Our target was a bacterial DUF1292 domain-containing protein: MMKKDSKIKFALCVRNDDCEDLEVRKIYQVIPDKQASQEGYFRVVDESGEDYLYPESYFLLIELPHKAQELIAAAS

The starting binder was a nanobody of 125 residues: EVQLVESGGGLVQPGGSLRLSCAASGFLISKGDMSWVRQAPGKGLEWIGRIDRSGYTAYNPSLKSLVTISRDNSKNTLYLQMNSLRAEDTATYYCARKLSGRIRPSDLTLNFQYWGQGTTVTVSS

Co-folded model of the target and the binder:
């Protein structure tokens, strides 16, 4: 079975520099994007519900317990 | 009247080091993100790295071991230190300012609002 490199990650917003669609202390979904990370960005689903690129320094990547990840995926 | 002026380019031997400067006017570099970008002859633009308003740096992973970005806020000047230079590092080097905020994934590397004129670095024996 071919492995799919689409594992969803999560990030805690620690700085937003006045971005309207990010709230500090909230957790956001990060879509893996190798090209973006090569330029210092995370691809993040923000409060608009769409994905955008934000500077990596806005976030700390976090790992959620596997059960929490399943519950988030089931609710969407 | 935002202006960015790079300097410090020139001819350097392989293995050498060089520090580039970018003098900014019309805004305070401490209030936003500043980036270095390069373009080798006949090639596309390559992002080198960024320093944000908190002083945090991020680098292109393929260049991280070769470069260091710093700034002097009192002189409103951005720096790029390059070490162990190779012929493949021959390029025009630009400083650039992206207005803070998000970008669309389709606009990744080319959406800088302000650019300098560039300074040319040639690595040759």
């Amino acid at each position: 079975m071919m492995k799919k490199d689409s594992k969803i990650k999560f990030a805690l917003c620690v700085r937003n520099d006045d971005c309207e669609d990010l709230e500090v202390r909230k957790i956001y979904q990060v879509i893996p994007d190798k090209q973006a990370s090569q330029e210092g960005y995370f691809r993040v689903v923000d409060e608009s519900g769409e994905d955008y690129l934000y500077p990596e320094s806005y976030f700390l990547l976090i790992e959620l317990p596997h059960k929490a990840q399943e519950l988030i995926a089931a609710a969407s | 009247e935002v202006q960015l002026v790079e300097s410090g380019g020139g001819l350097v031997q392989p293995g050498g080091s060089l520090r580039l400067s970018c003098a900014a006017s019309g805004f305070l570099i401490s209030k936003g993100d500043m980036s270095w970008v390069r373009q080798a002859p006949g090639k596309g633009l390559e992002w080198i790295g960024r320093i944000d308003r908190s002083g945090y740096t991020a680098y292109n992973p393929s260049l991280k071991s070769l470069v260091t970005i710093s700034r002097d806020n009192s002189k409103n000047t951005l720096y790029l230190q390059m070490n162990s230079l190779r012929a493949e590092d021959t390029a025009t080097y630009y400083c650039a300012r992206k207005l803070s905020g998000r970008i669309r994934p389709s606009d990744l590397t080319l959406n800088f609002q302000y650019w300098g004129q560039g300074t040319t670095v040639t690595v040759s024996s």

The site centred on the target's strand running from Asp51 through Tyr52, Leu53 and Tyr54 to Pro55. Around it, the target presented Tyr41, helical stretches carrying Glu39 and Ser57, and charged residues including Arg15, Asp21 and Asp46. The nanobody met this surface with CDR2, CDR3 and its framework residue Trp47.

Every structure and binding effect I describe was computed, and none was measured. Numbering runs sequentially along each chain and follows no antibody scheme. All substitutions were in the binder, and each mutant was made from, and compared with, the best design so far.

The first mutant combined Arg102→Ile and Pro105→Leu in CDR3, and the predicted consequence for complex formation was a loss. Arg102 had formed salt bridges with target Asp21 and Asp46 while lying against Tyr52 and Tyr54, and Pro105 had rested on target Arg43 and Leu53. The mutant could not be placed reliably, and I could not divide the blame between its substitutions.

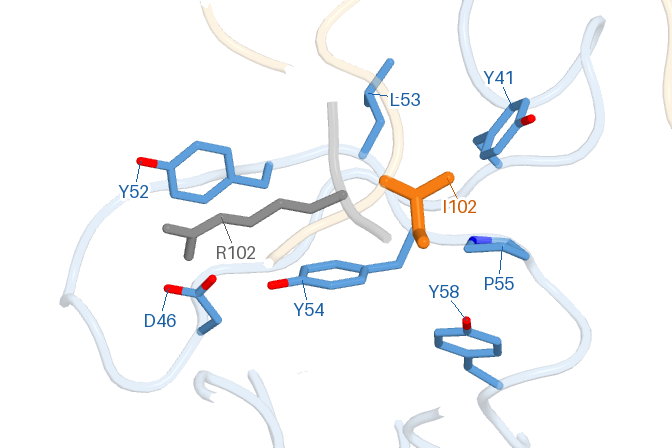
Arg102→Ile is shown with the old side chain in gray, the new one in orange, and target residues including Asp46, Tyr52 and Tyr54 in blue. Here and below, any dashes link polar atoms that lie close in one sampled model; a bond that most other predictions lack is treated as absent in the text.

For Ser54→Asp in CDR2, the computed guess was weaker binding. The serine had only grazed target Arg15. You might expect an acid to suit that neighbour, but no dependable pose emerged, so the contacts left this loss unexplained.

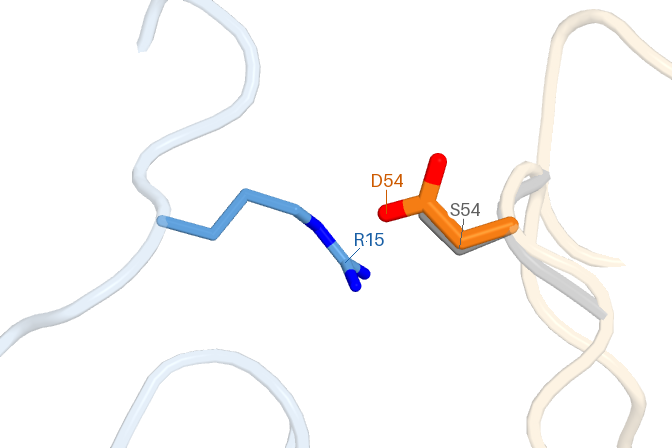
Ser54→Asp is overlaid on the earlier design's pose beside target Arg15.

With Lys98→Arg at the base of CDR3, the nanobody was expected to bind better. Both side chains just brushed target Tyr41, but contacts appeared elsewhere: binder Arg50 settled against target Tyr41, and binder Arg53 against target Asp17. The benefit may therefore have been indirect. Arg98 was carried forward.

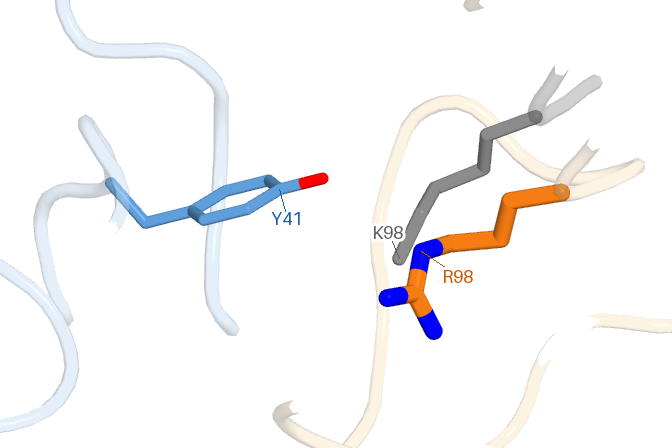
Lys98→Arg is shown with target Tyr41.

Per the model, Thr109→Ile in CDR3 probably did not alter affinity. Threonine had hardly reached target Glu39, whereas isoleucine lay against target Glu39, Tyr41 and Leu53. Extra contact alone was evidently not enough, and Thr109 stayed.

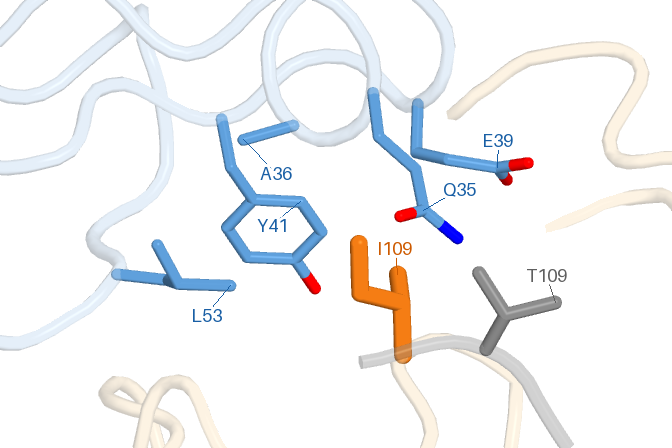
Thr109→Ile appears near target Glu39, Tyr41 and Leu53.

Next came Tyr59→Gln in CDR2, which made essentially no difference to predicted complex formation. The tyrosine had skimmed target Gln38, and glutamine made no lasting contact, suggesting that this edge of the interface contributed little. Tyr59 remained.

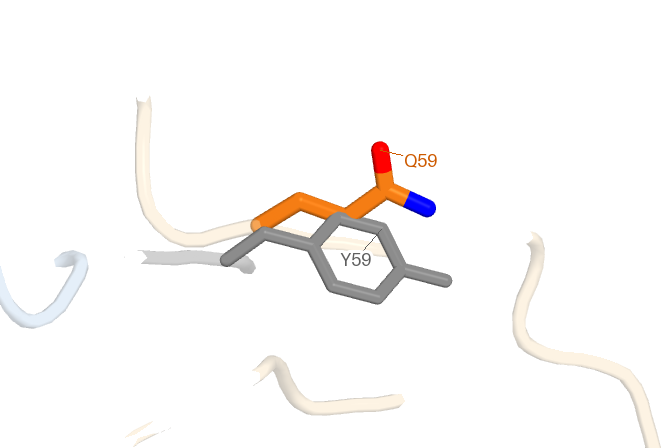
Tyr59→Gln is shown with no target residue close enough to draw.

The computed verdict on Asp52→Glu in CDR2 was stronger binding. Aspartate had made a salt bridge with target Arg15 and a hydrogen bond to target Ser57. Glutamate, one methylene longer, kept the hydrogen bond and reached target Pro55, although the salt bridge was absent from this structure. The extra reach plausibly improved the fit, and Glu52 was kept.

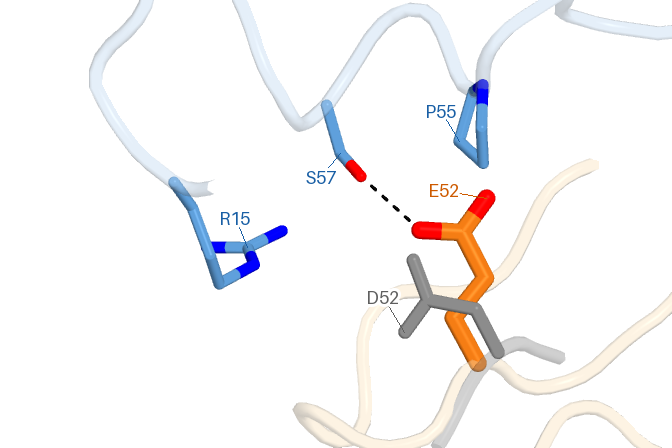
Asp52→Glu is drawn with target Arg15, Pro55 and Ser57.

When Gly101→Pro and Arg104→Pro were made together in CDR3, the nanobody was predicted to bind better. Gly101 had lacked a consistent partner, while Pro101 nestled against target Cys19, Pro55 and Tyr58. Arg104 had leaned on target Tyr52, while Pro104 only brushed that residue and Leu53. Proline restricts the backbone, so a stiffer loop may have helped alongside the new packing, but neither substitution was tested alone. Both entered the best design so far.

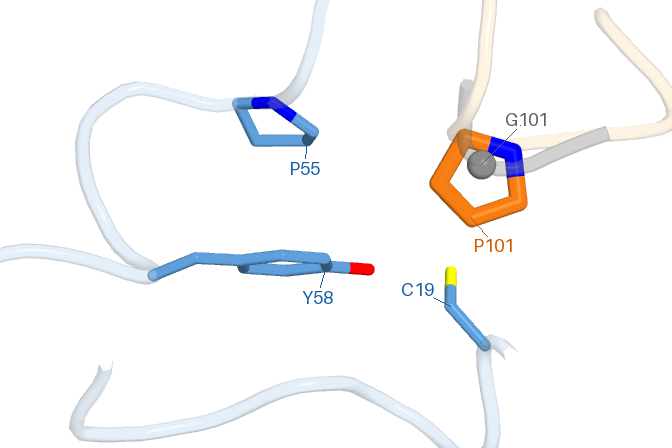
Gly101→Pro appears beside target Cys19, Pro55 and Tyr58.

According to the model, Tyr59→Pro with Arg102→Ser probably lowered affinity by a wide margin. Position 59 lost its faint contact with target Gln38. Ser102 still met target Tyr54, but the salt bridges to target Asp21 and Asp46 were gone, as was the packing against Tyr52. I suspected the missing arginine, though proline might also have disturbed CDR2.

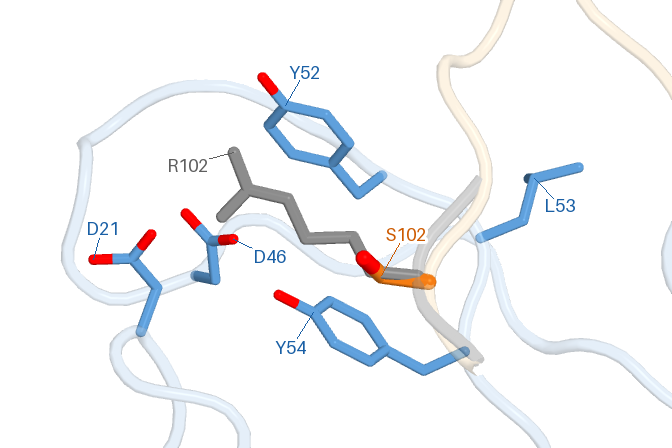
Arg102→Ser is shown among target Asp21, Asp46, Tyr52 and Tyr54.

For Arg102→Trp alone, the modelled consequence for complex formation was a large loss. Arginine had engaged both the target's acids and its tyrosines, and with tryptophan no convincing bound arrangement was found. A large, flat side chain apparently could not stand in for a positively charged one.

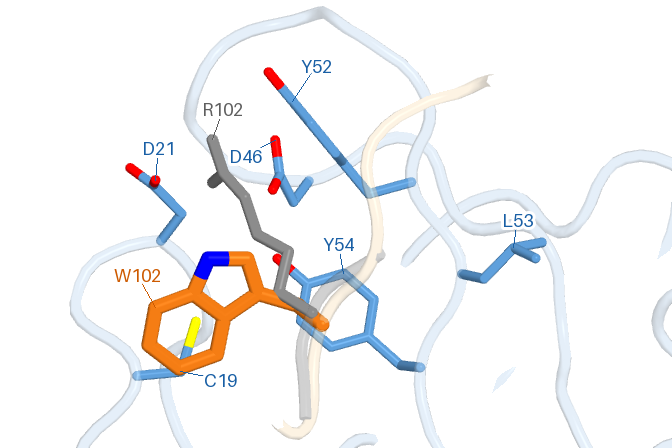
Arg102→Trp is drawn with target Asp21, Asp46, Tyr52 and Tyr54.

The prediction for Arg50→Trp with Tyr56→Gln, both in CDR2, was much weaker binding. Arg50 had donated hydrogen bonds to the backbone of target Glu39 and Gly40 and lain against Tyr41, while binder Tyr56 had covered target Ser57. The mutant's placement was uncertain. A rigid indole would probably struggle to reproduce those hydrogen bonds, but either substitution could have been responsible.

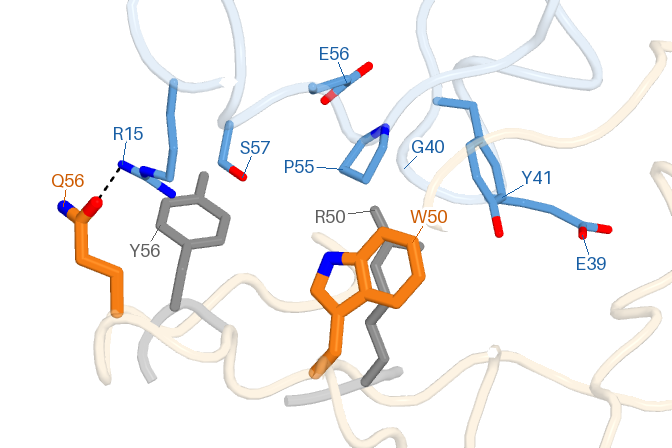
Arg50→Trp and Tyr56→Gln appear near target Glu39, Gly40, Tyr41 and Ser57.

With Glu52→Trp and Tyr59→Thr, the nanobody was expected to bind far worse. In the best design so far, Glu52 by now formed a salt bridge with target Arg15 as well as its hydrogen bond to Ser57. Tryptophan gave up both and pressed against target Gly40, Tyr41 and Pro55, and binder Arg50 lost its hydrogen bond to target Gly40. Thr59, like the tyrosine, only grazed target Gln38. My inference was that added bulk had displaced useful polar contacts.

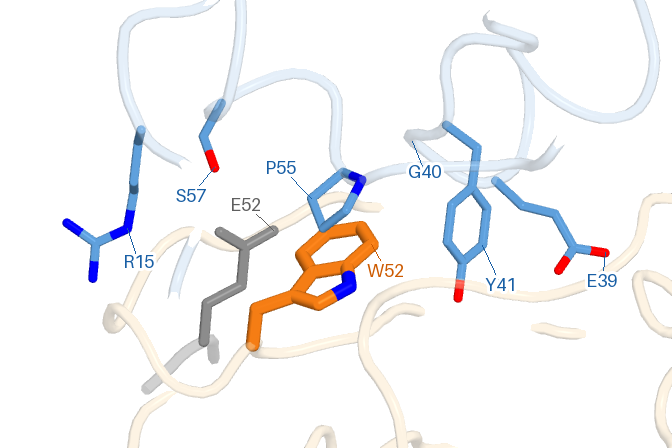
Glu52→Trp is shown with target Arg15, Gly40, Tyr41, Pro55 and Ser57.

Per the model, Arg98→Ala probably lowered affinity. Arginine had made only glancing contact with target Tyr41, and alanine had no regular partner. So small a change hardly explained the result, although it fitted the idea that Arg98 supported neighbouring residues.

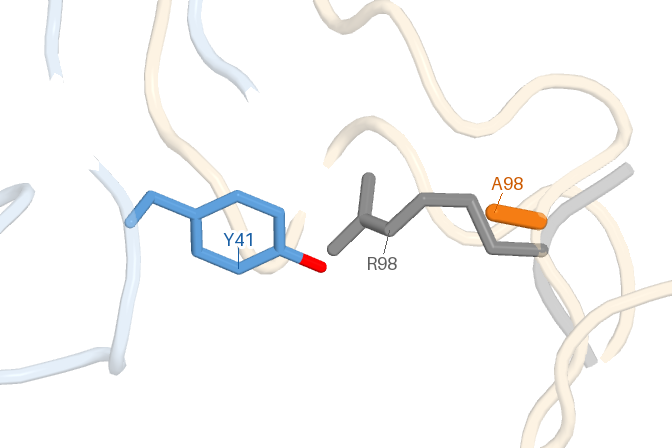
Arg98→Ala is drawn beside target Tyr41.

Arg102→Ser was then made on its own, and the computed effect on complex formation was a large loss. No trustworthy pose replaced the one in which arginine had bridged target Asp21 and Asp46. Serine was thus sufficient for a severe predicted penalty, without any change at binder position 59.

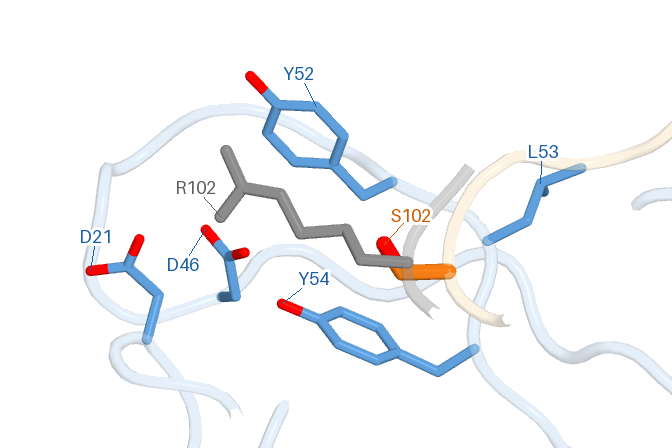
Arg102→Ser is overlaid on the earlier design's pose among target Asp21, Asp46, Tyr52 and Tyr54.

For Pro101→Val with Arg102→Phe, the model's guess was greatly weakened binding. Valine retained target Cys19 but let go of Pro55 and Tyr58. Phenylalanine preserved the packing against target Tyr52 and Tyr54 without the salt bridges, and binder Leu108 slipped off target Ala36. In this pairing, at least, aromatic contact did not suffice.

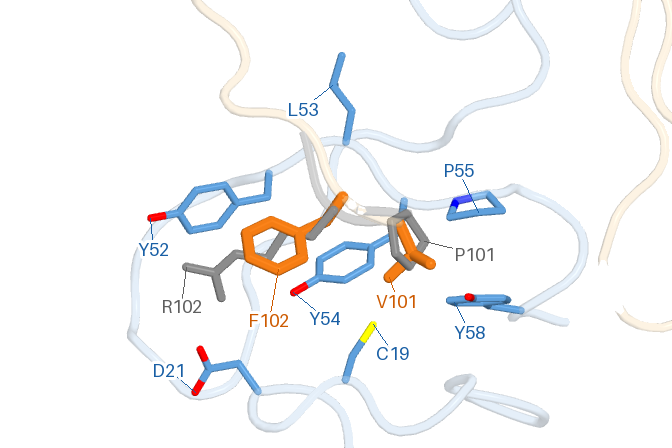
Pro101→Val and Arg102→Phe appear with target Cys19, Asp21, Tyr52, Tyr54, Pro55 and Tyr58.

When Ser54→Asn in CDR2 and Leu108→Tyr in CDR3 were made, the nanobody was predicted to bind better. Ser54 by this stage lay against target Arg15 and hydrogen-bonded to it, and asparagine did likewise. Leu108 had rested on target Gln35, Ala36 and Leu53, whereas tyrosine merely skimmed Gln35. These contacts did not explain the gain, and neither substitution could be credited alone. Both were carried forward.

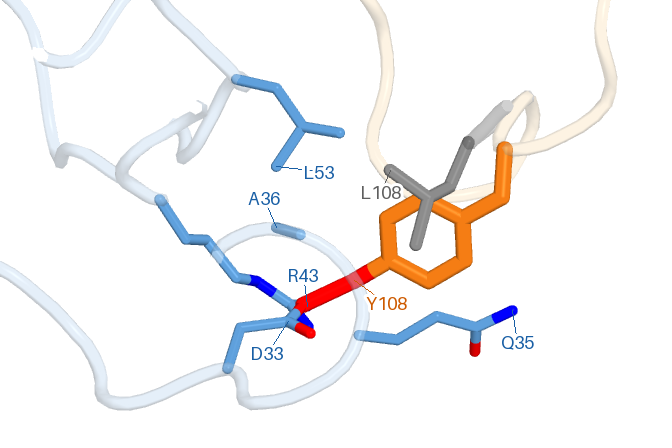
Leu108→Tyr is shown near target Gln35, Ala36 and Leu53.

By the model's account, Pro105→Asp with Tyr108→Gly probably cut affinity sharply. Pro105 had sat against target Arg43, Asp51 and Tyr52, but aspartate scarcely reached target Arg43 and Leu53. Gly108 lost the light contact with target Gln35. Binder Arg102 also lost its packing against target Asp21 and a hydrogen bond to target Ser48, so the pair may have loosened the whole loop.

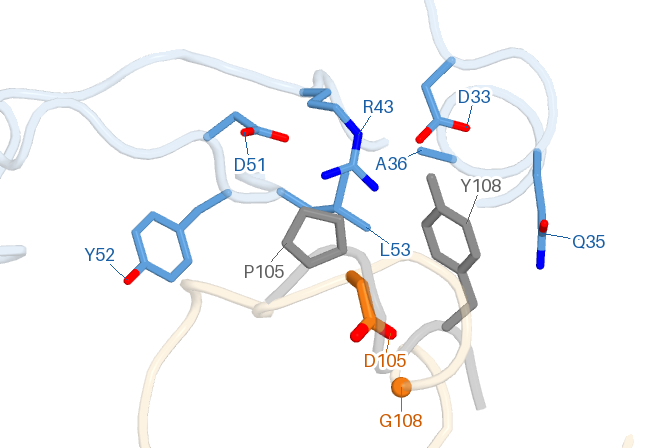
Pro105→Asp and Tyr108→Gly are drawn with target Gln35, Arg43, Asp51, Tyr52 and Leu53.

For Pro104→Leu, the predicted consequence for complex formation was a large loss. The proline had by then settled against target Tyr52, and the leucine mutant found no well-defined placement. Since leucine is also nonpolar, I suspected that proline's shape or backbone constraint mattered in this version of the loop.

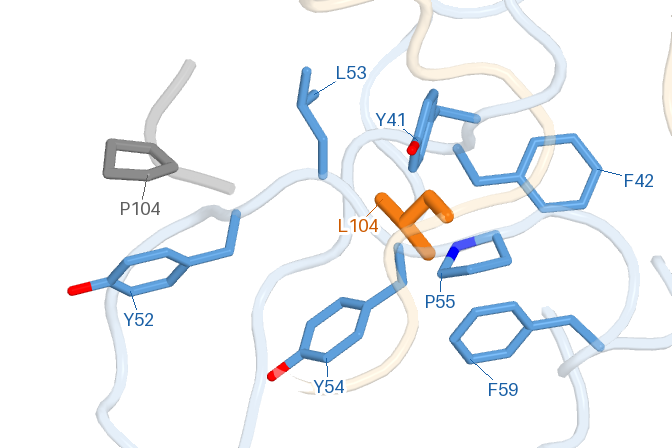
Pro104→Leu is overlaid on the earlier design's pose near target Tyr52, Leu53 and Tyr54.

The best design overall carried Asp52→Glu, Ser54→Asn, Lys98→Arg, Gly101→Pro, Arg104→Pro and Leu108→Tyr. It was predicted to bind far better than the starting nanobody, with a confidently modelled interface.

Its sequence was: EVQLVESGGGLVQPGGSLRLSCAASGFLISKGDMSWVRQAPGKGLEWIGRIERNGYTAYNPSLKSLVTISRDNSKNTLYLQMNSLRAEDTATYYCARRLSPRIPPSDYTLNFQYWGQGTTVTVSS

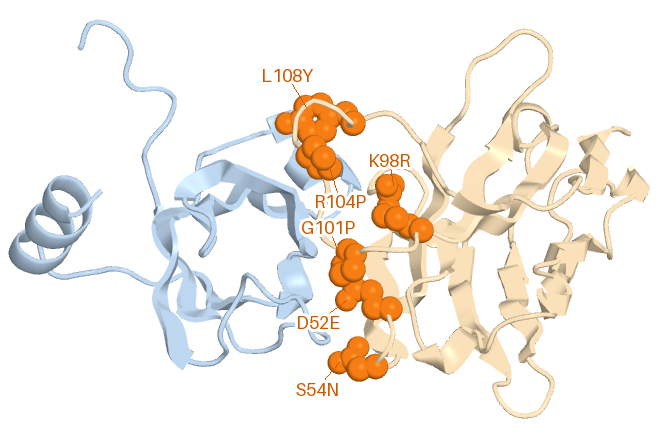
The whole final complex is shown with the target in pale blue, the binder in pale orange, and the side chains that differ from the start as orange spheres.

So what did this target want from a binder? Above all, the predictions favored arginine at binder position 102, pairing with target Asp21 and Asp46 while lying against Tyr52 and Tyr54. Around it they favored prolines: at 101 against target Cys19, Pro55 and Tyr58, and at 104 and 105 against target Tyr52. Binder Ile103, which was never varied, added nonpolar packing and a backbone hydrogen bond to target Leu53.

In CDR2 the predictions favored polar side chains, with Arg50 reaching the backbone of target Glu39 and Gly40, Glu52 engaging target Arg15 and Ser57, and a neutral hydrogen-bonding residue at 54. Binder Tyr56 supplied a ring against target Ser57. Arginine was preferred at binder position 98 despite little direct contact, while Gln59 and Ile109 were tolerated without benefit.

The predictions argued against replacing binder Arg102, exchanging those CDR3 prolines, placing aspartate at 54, or trimming 98 to alanine. With the caution that it was tested only in pairs, they also disfavored trading the polar contacts at 50 or 52 for the bulk of tryptophan.